The target is 1-phosphofructokinase from Enterobacteriaceae, represented by this portion of its sequence: MSRRVATITLNPAYDLVGFTPEIERGEVNLVRTTGLHAAGKGINVAKVLKDLGIDVTVGGFLGKDNQDGFQQLFSELGIANRFQVVQGRTRINVKLTEKMAK

The starting design is a 92-residue minibinder: GPLKKYQVIITLEIWDENGKVLFQKVKDKIVYVLSRDDAFDYYGAKGPKALQKQADKVVAKYKKKNPKKTYKEIMDLLMANAIFELIDLNNQ

Backbone model:
């Protein structure tokens, strides 16, 4: 291999994406979700590079209390992991999508 | 043993919560090192620290424009990333 890449995601997050046709403010909205996803630009780049056969390593900081989603992702994809585990939780971003075209 | 020649490309990016680029820097240089693994370990260990220092500067600027937000609240809105590439230039 003539190229080796490391991607660093300083403050990764889980994304929880909810879908609903129309959000009603001040009301309880029922949404669908595809679940909780390990997120970060450096992580997404690493997934693409790994799929292309490039020697890639990921790094940054992960919260100890909910790290398993990231560890499982890296293990399943065979991505070398140099993330440092710190006290606390990795943040969760809740994203609501108001779309009819699904 | 003899020094080995590598191209090092380092990209740092910090985005706000809306996807606007607040900071971007690309560094591209040639280095001579004893081993590829040592260079990779060095830059891999330094990357998070360098990115954190730049993120702190961005947060300070953002806080001046948004004085009611705390440092942590601002930092949690940022997406700070770095990409490090090491390209072997020996016997290409």
């Amino acid at each position: 291999m003539s190229r080796r890449v490391a991607t660093i995601t300083l403050n990764p997050a889980y994304d929880l994406v909810g879908f609903t046709p129309e959000i009603e403010r001040g009301e309880v909205n029922l949404v669908r979700t595809t679940g909780l996803h390990a997120a970060g630009k450096g992580i997404n780049v690493a997934k693409v590079l790994k799929d292309l056969g490039i020697d890639v390593t990921v790094g940054g900081f992960l919260g100890k209390d909910n790290q398993d989603g990231f560890q499982q992702l890296f293990s399943e994809l065979g991505i070398a992991n140099r993330f440092q585990v710190v006290q606390g939780r990795t943040r969760i971003n809740v994203k609501l999508t108001e779309k009819m075209a699904k | 043993g003899p020094l080995k020649k590598y191209q090092v490309i380092i990209t740092l990016e910090i985005w706000d919560e809306n996807g606007k680029v607040l900071f971007q820097k690309v560094k591209d240089k040639i280095v001579y090192v004893l081993s590829r693994d040592d260079a990779f370990d060095y830059y891999g260990a330094k990357g998070p620290k360098a990115l954190q220092k730049q993120a702190d500067k961005v947060v300070a600027k953002y806080k001046k424009k948004n004085p009611k937000k705390t440092y942590k609240e601002i930092m949690d809105l940022l997406m700070a990333n770095a990409i490090f590439e090491l390209i072997d230039l020996n016997n290409q």

The site centers on a target strand running from R3 to T9. The binder's third strand lies alongside it, with A80, A82, F84, L86 and D88 forming backbone hydrogen bonds to the target's L10, I8, A6, R4 and S2, respectively. The binder's first helix covers a largely nonpolar surface that includes target A6, I8, L10 and F61. Around this core, acidic binder residues form salt bridges with target R3, R4, K41 and R82.

All structures and binding effects described here are computed, and only experiments could confirm them. Each mutant is compared with the parent, meaning the best design so far, which at first is the starting design.

A82I changes a residue in the binder's third strand, where alanine both pairs with the backbone of target I8 and packs against it. The change is predicted to be strongly deleterious. No reliable bound structure emerges, so the cause must be inferred: a branched side chain may not fit where the two strands meet so closely. The parent keeps A82.

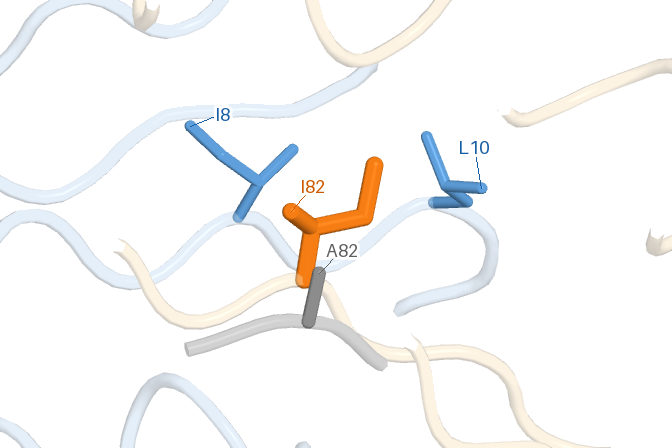
A82I is shown with target I8 and L10, with the old side chain in gray, the new one in orange and target residues in blue. In every panel, a dashed line is a polar contact in that particular model; the text follows the consensus of the predictions, so the two can differ.

In the binder's second helix, M75D replaces a methionine that only grazes target N11. This mutant is a poorer predicted binder and is set aside. Its placement on the target is uncertain, and so slight an original contact does not explain the loss.

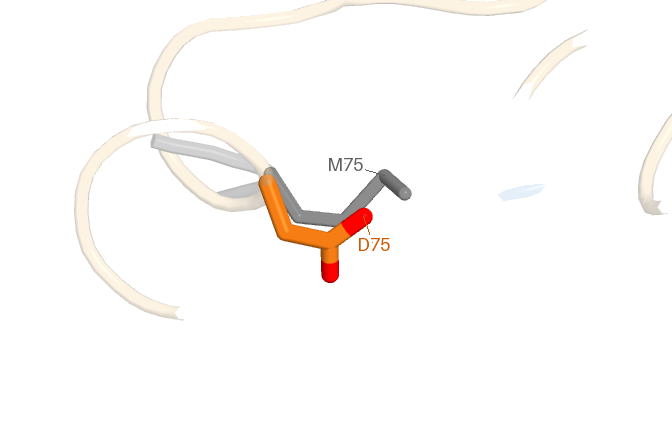
The M75D change is shown with no target residue near enough to be drawn.

E13D shortens a side chain in the binder's first strand that forms a salt bridge with target K41. The predicted effect is strongly deleterious, and E13 stays. The complex cannot be modelled with confidence, but since the charge is unchanged, reach may be the issue: aspartate is one methylene shorter than glutamate.

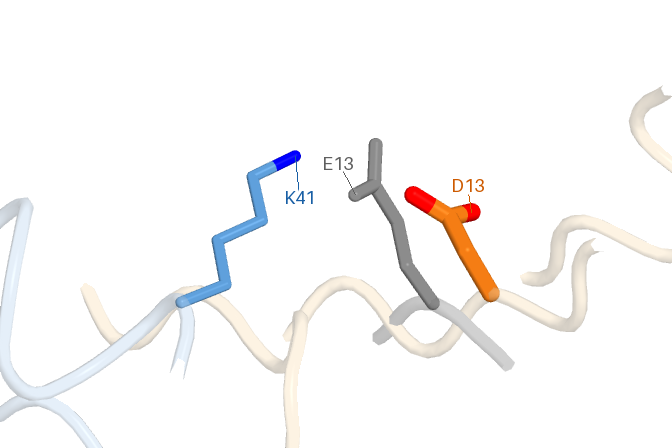
E13D is overlaid on the parent's pose beside target K41.

D41Q puts a neutral amide in the binder's first helix, where aspartate pairs with target R82. The result is a poorer predicted binder, with no dependable pose. Glutamine can form hydrogen bonds but cannot balance the arginine's charge, which is a plausible reason for the decline. The parent is unchanged.

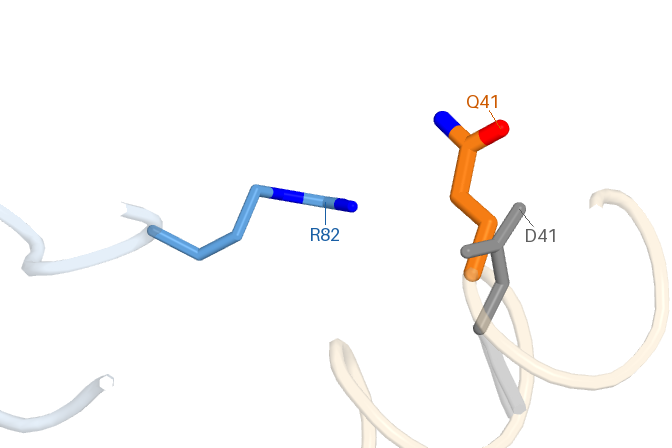
D41Q is shown next to target R82.

Next door, F40D replaces an aromatic ring that rests on target R4, V5, A6 and T57. The change is predicted to be deleterious and is dropped. The new contacts are uncertain, but a small charged group probably cannot cover the surface that the ring does, even with arginines nearby.

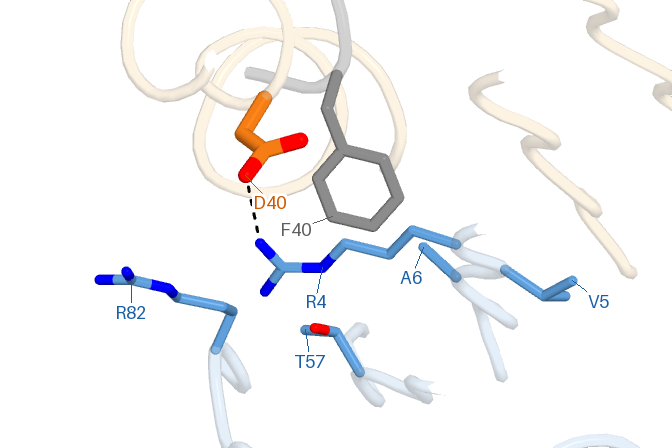
F40D is shown among target R4, V5, A6, T57 and R82.

I87V removes a single methyl group from a third-strand residue in light contact with target S2 and R3. The mutant is a poorer predicted binder, so isoleucine is retained. There is no trustworthy model of the new interface, and the parent's marginal contacts offer little explanation.

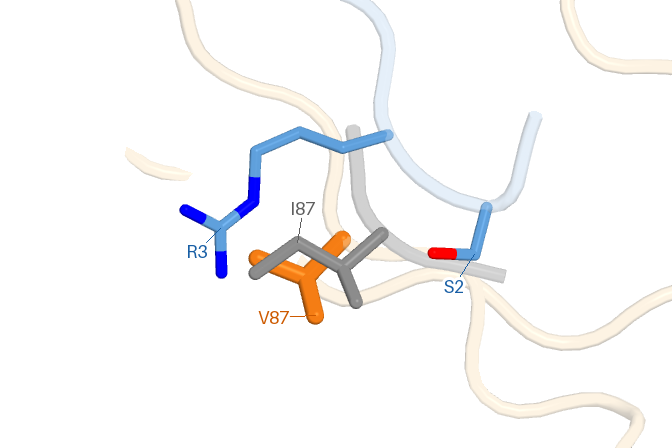
I87V is superimposed on the parent's pose near target S2 and R3.

G44Y introduces a large aromatic side chain in the binder's first helix, where glycine scarcely reaches target I8. It is predicted to be strongly beneficial, and this mutant becomes the parent. The tyrosine packs against target I8, G59 and R82 and forms a hydrogen bond to the R82 backbone. Binder F40 also trades its contact with target V5 for one with R82, while binder M75 gains target L10. The ring likely fills space that glycine leaves empty, and replacing a flexible glycine may also steady the helix.

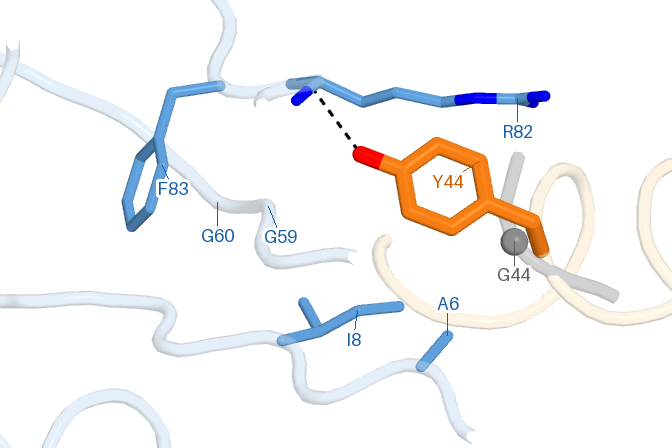
G44Y is shown with target A6, I8, G59, G60, R82 and F83.

L78D adds a charge to the binder's third strand, at a leucine linked to target N11 and R91 through backbone hydrogen bonds. The change is predicted to be deleterious and is not kept. The aspartate forms a salt bridge with target K41, but binder E13 loses its own bridge to that lysine. Binder P48 and M75 also lose touch with target F61 and L10, respectively, although binder L51 gains target I8. The new ion pair appears to displace an existing one while disturbing the packing elsewhere.

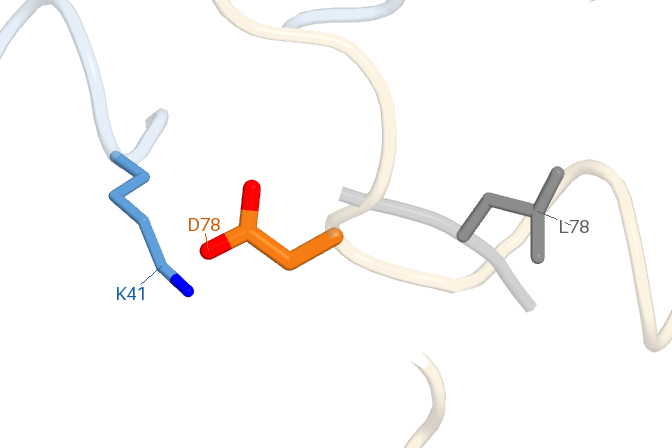
L78D is shown by target K41, with the parent overlaid on the mutant's pose.

Further along that strand, I83E replaces an isoleucine that sits against V45 in a target helix. This mutant is a much poorer predicted binder, and no convincing complex is obtained. Burying a carboxylate against valine would be costly, and glutamate is also less suited to a strand than isoleucine. Either could contribute, and I83 stays.

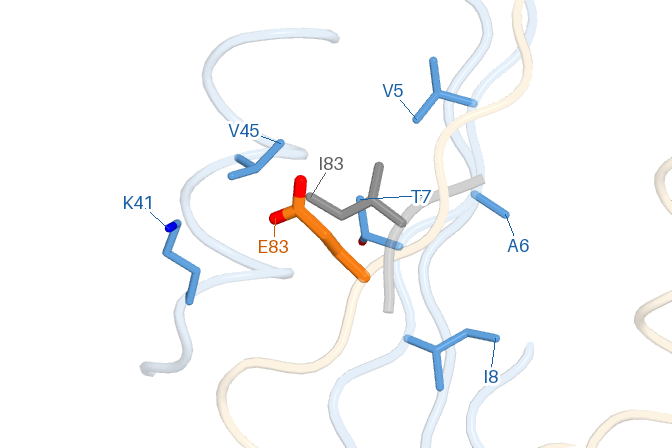
I83E is placed on the parent's pose among target V5, A6, T7, I8, K41 and V45.

D88S alters the end of the paired strand, where the binder's aspartate touches target S2 and shares a backbone hydrogen bond with it. The change is predicted to be strongly deleterious and is discarded. The bound arrangement is unresolved. Serine could make the same backbone bond, so the side chain seems to matter in a way these contacts do not reveal.

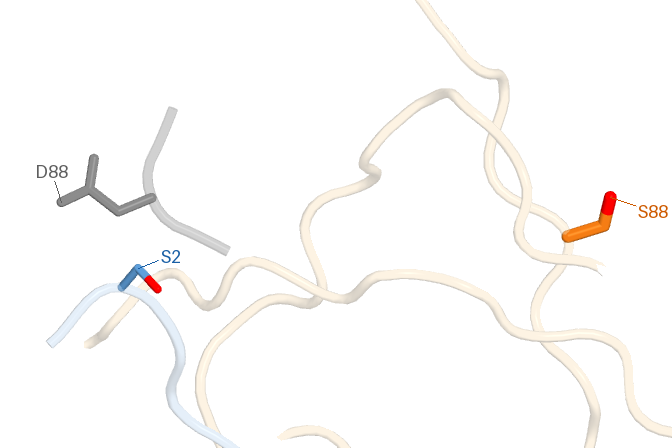
D88S is overlaid on the parent's pose next to target S2.

Y44D exchanges the binder's tyrosine, which contacts target I8, G59 and R82, for a short acid. The mutant is a far poorer predicted binder, so tyrosine remains. Aspartate touches only target R82 and forms no salt bridge with it. Binder F40 loses its packing with target R82, binder D76 its packing with target R91, and binder L78 its hydrogen bond to target N11. This spot apparently calls for broad surface coverage more than for a charge opposite to the arginine's.

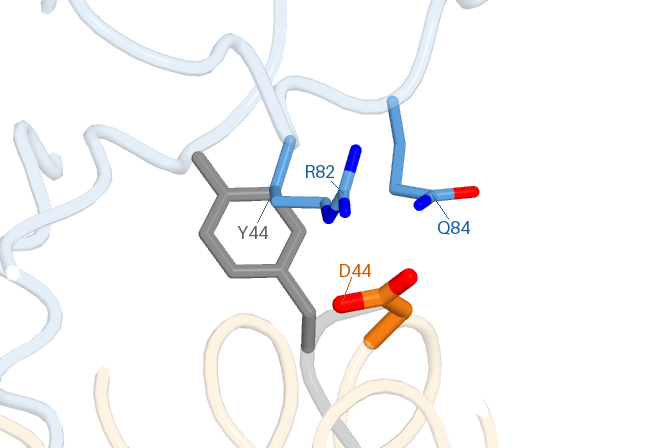
Y44D is shown with target R82 and Q84, with the parent superimposed on the mutant's pose.

One helical turn along, P48F replaces a proline that lies against target I8 and F61. The change is predicted to be beneficial and joins G44Y in the parent. Phenylalanine keeps those partners and adds target L10 and G60. Binder F40, L51 and Q52 gain contacts with target V5, I8 and F61, respectively. In exchange, binder R36 stops packing against target R4, and binder Y44 loses both target G59 and its hydrogen bond to R82. Wider nonpolar coverage probably outweighs these losses.

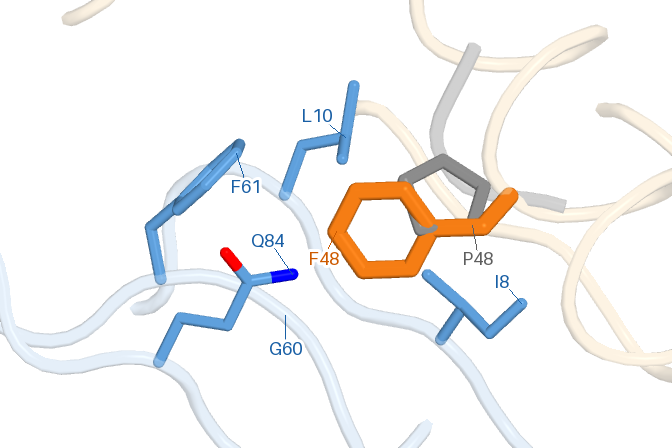
P48F is shown among target I8, L10, G60, F61 and Q84.

L77P places a proline in the binder's second helix, at a leucine that just brushes target R91. Its predicted effect is neutral, and the parent stays as it is. The proline has no consistent target contact, and binder Q52 loses target F61. Proline often disrupts helices, but it may be tolerated here because the helix is ending.

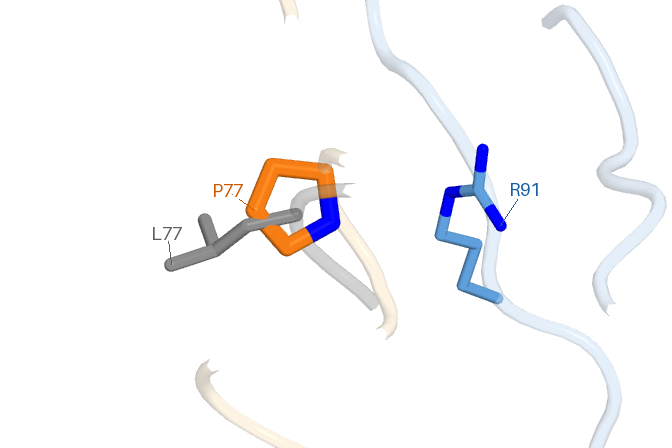
L77P is shown near target R91.

In the binder's first strand, W15E replaces a tryptophan that makes only glancing contact with target K41 in this parent. The mutant is neither a better nor a poorer predicted binder and is not carried forward. Glutamate forms a salt bridge with K41, and binder N81 gains a hydrogen bond to the backbone of target G42, while binder Q52 loses target F61. Another acid may add little when binder E13 already serves that lysine.

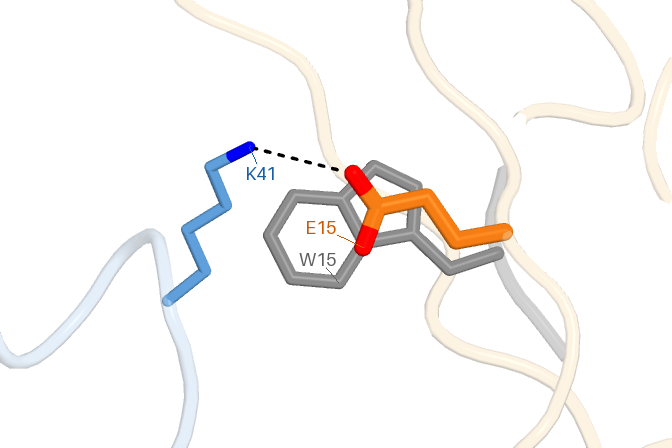
W15E is shown beside target K41.

D37N removes the charge from a first-helix residue that forms a salt bridge with target R4. The change is predicted to be neutral, so the parent keeps D37. Asparagine holds R4 through a hydrogen bond, and binder R36 regains its packing against that arginine. Together these contacts may make up for the lost ion pair.

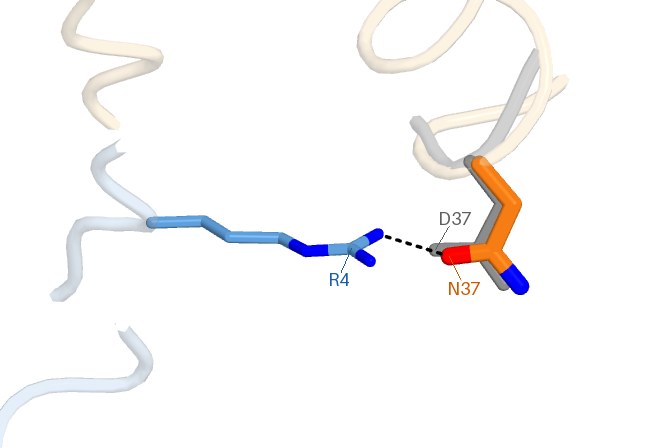
D37N is shown next to target R4.

L51G strips away a side chain in the binder's first helix that covers target I8 and L10. This gives a poorer predicted binder, and leucine is retained. Glycine hardly reaches L10, and a new contact between binder I83 and target T7 evidently does not compensate. Lost nonpolar packing is the likely cause, perhaps along with a more flexible helix.

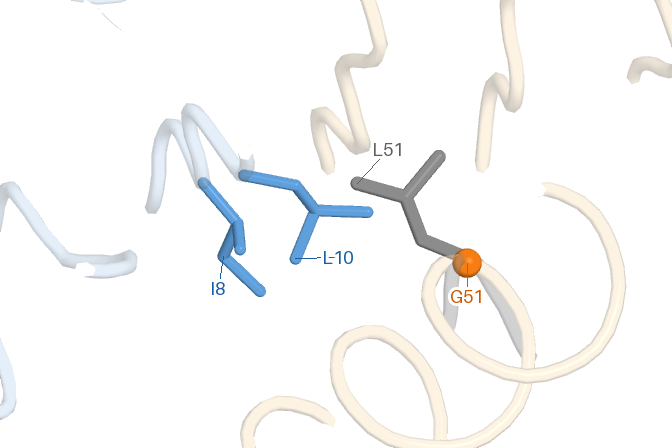
L51G is shown with target I8 and L10.

Y44I substitutes a branched aliphatic side chain for the binder's tyrosine, which now rests on target A6, I8 and R82. The change is predicted to be deleterious and is left behind. Isoleucine keeps A6 and R82 but misses I8. Elsewhere, binder N81 and I83 gain contacts with target G42 and T7, and binder Q52 loses target F61. Taken with glycine and aspartate at this position, the result suggests that the ring's reach to I8 matters and that nonpolar character alone is insufficient.

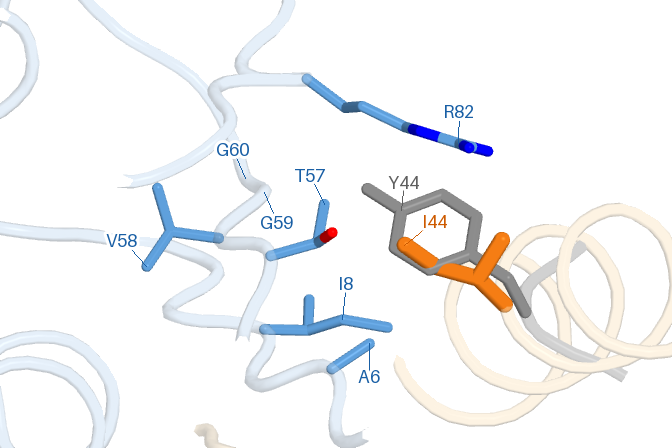
Y44I is shown among target A6, I8, T57, V58, G59, G60 and R82.

Q52M replaces a first-helix glutamine that leans on target F61 with a nonpolar residue of similar length. The predicted effect is neutral, and glutamine stays. Methionine touches target L10 as well as F61, but the extra contact may be redundant because binder F48 and L51 already cover L10.

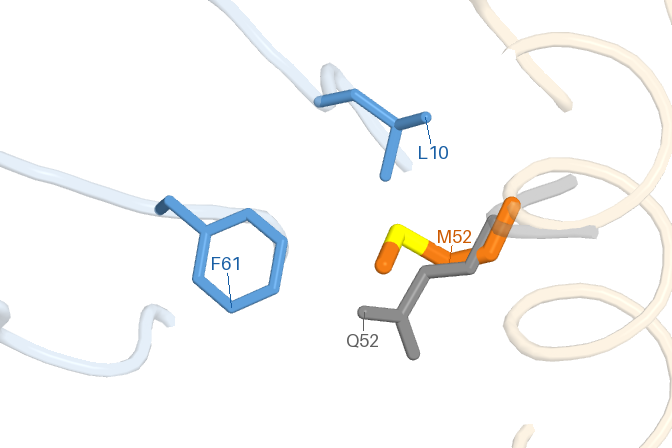
Q52M is shown with target L10 and F61.

The best design overall is G44Y/P48F, a far better predicted binder than the starting design, with a confidently modelled interface. Its sequence is: GPLKKYQVIITLEIWDENGKVLFQKVKDKIVYVLSRDDAFDYYYAKGFKALQKQADKVVAKYKKKNPKKTYKEIMDLLMANAIFELIDLNNQ

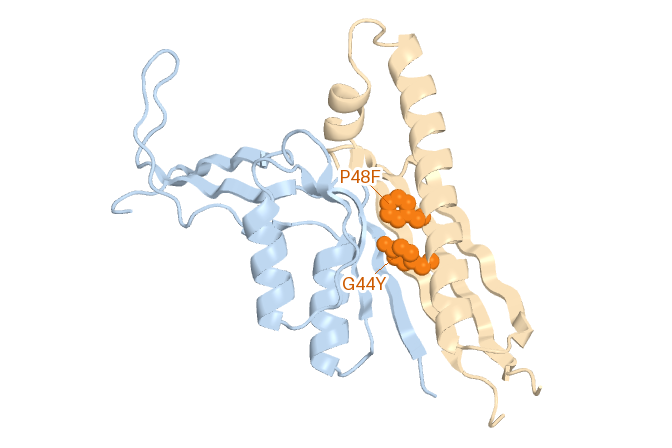
The final complex is shown with the target in pale blue, the binder in pale orange and the side chains changed by G44Y/P48F as orange spheres.

Against this target, the predictions favor a binder that pairs a strand with the target's backbone from S2 to L10 and covers the adjoining nonpolar surface with large side chains from a helix. On that helix, they favor aromatic rings at binder positions 40, 44 and 48 and leucine at 51, which together span target A6, I8, L10 and F61. On the strand, they favor a small alanine at 82, isoleucines at 83 and 87, and aspartate at 88. Around this core, the preferred acids are binder E13, long enough to reach target K41, and binder D41, opposite target R82.

The predictions disfavor added bulk at binder position 82, smaller side chains at 40, 44 or 51, and acids at 40, 44, 75, 78 or 83, despite the target's many basic residues. Binder positions 15, 37, 52 and 77 tolerate the changes tried without predicted gain. Both predicted improvements come from extending aromatic packing around target I8, whereas extra salt bridges to target K41 bring no predicted benefit.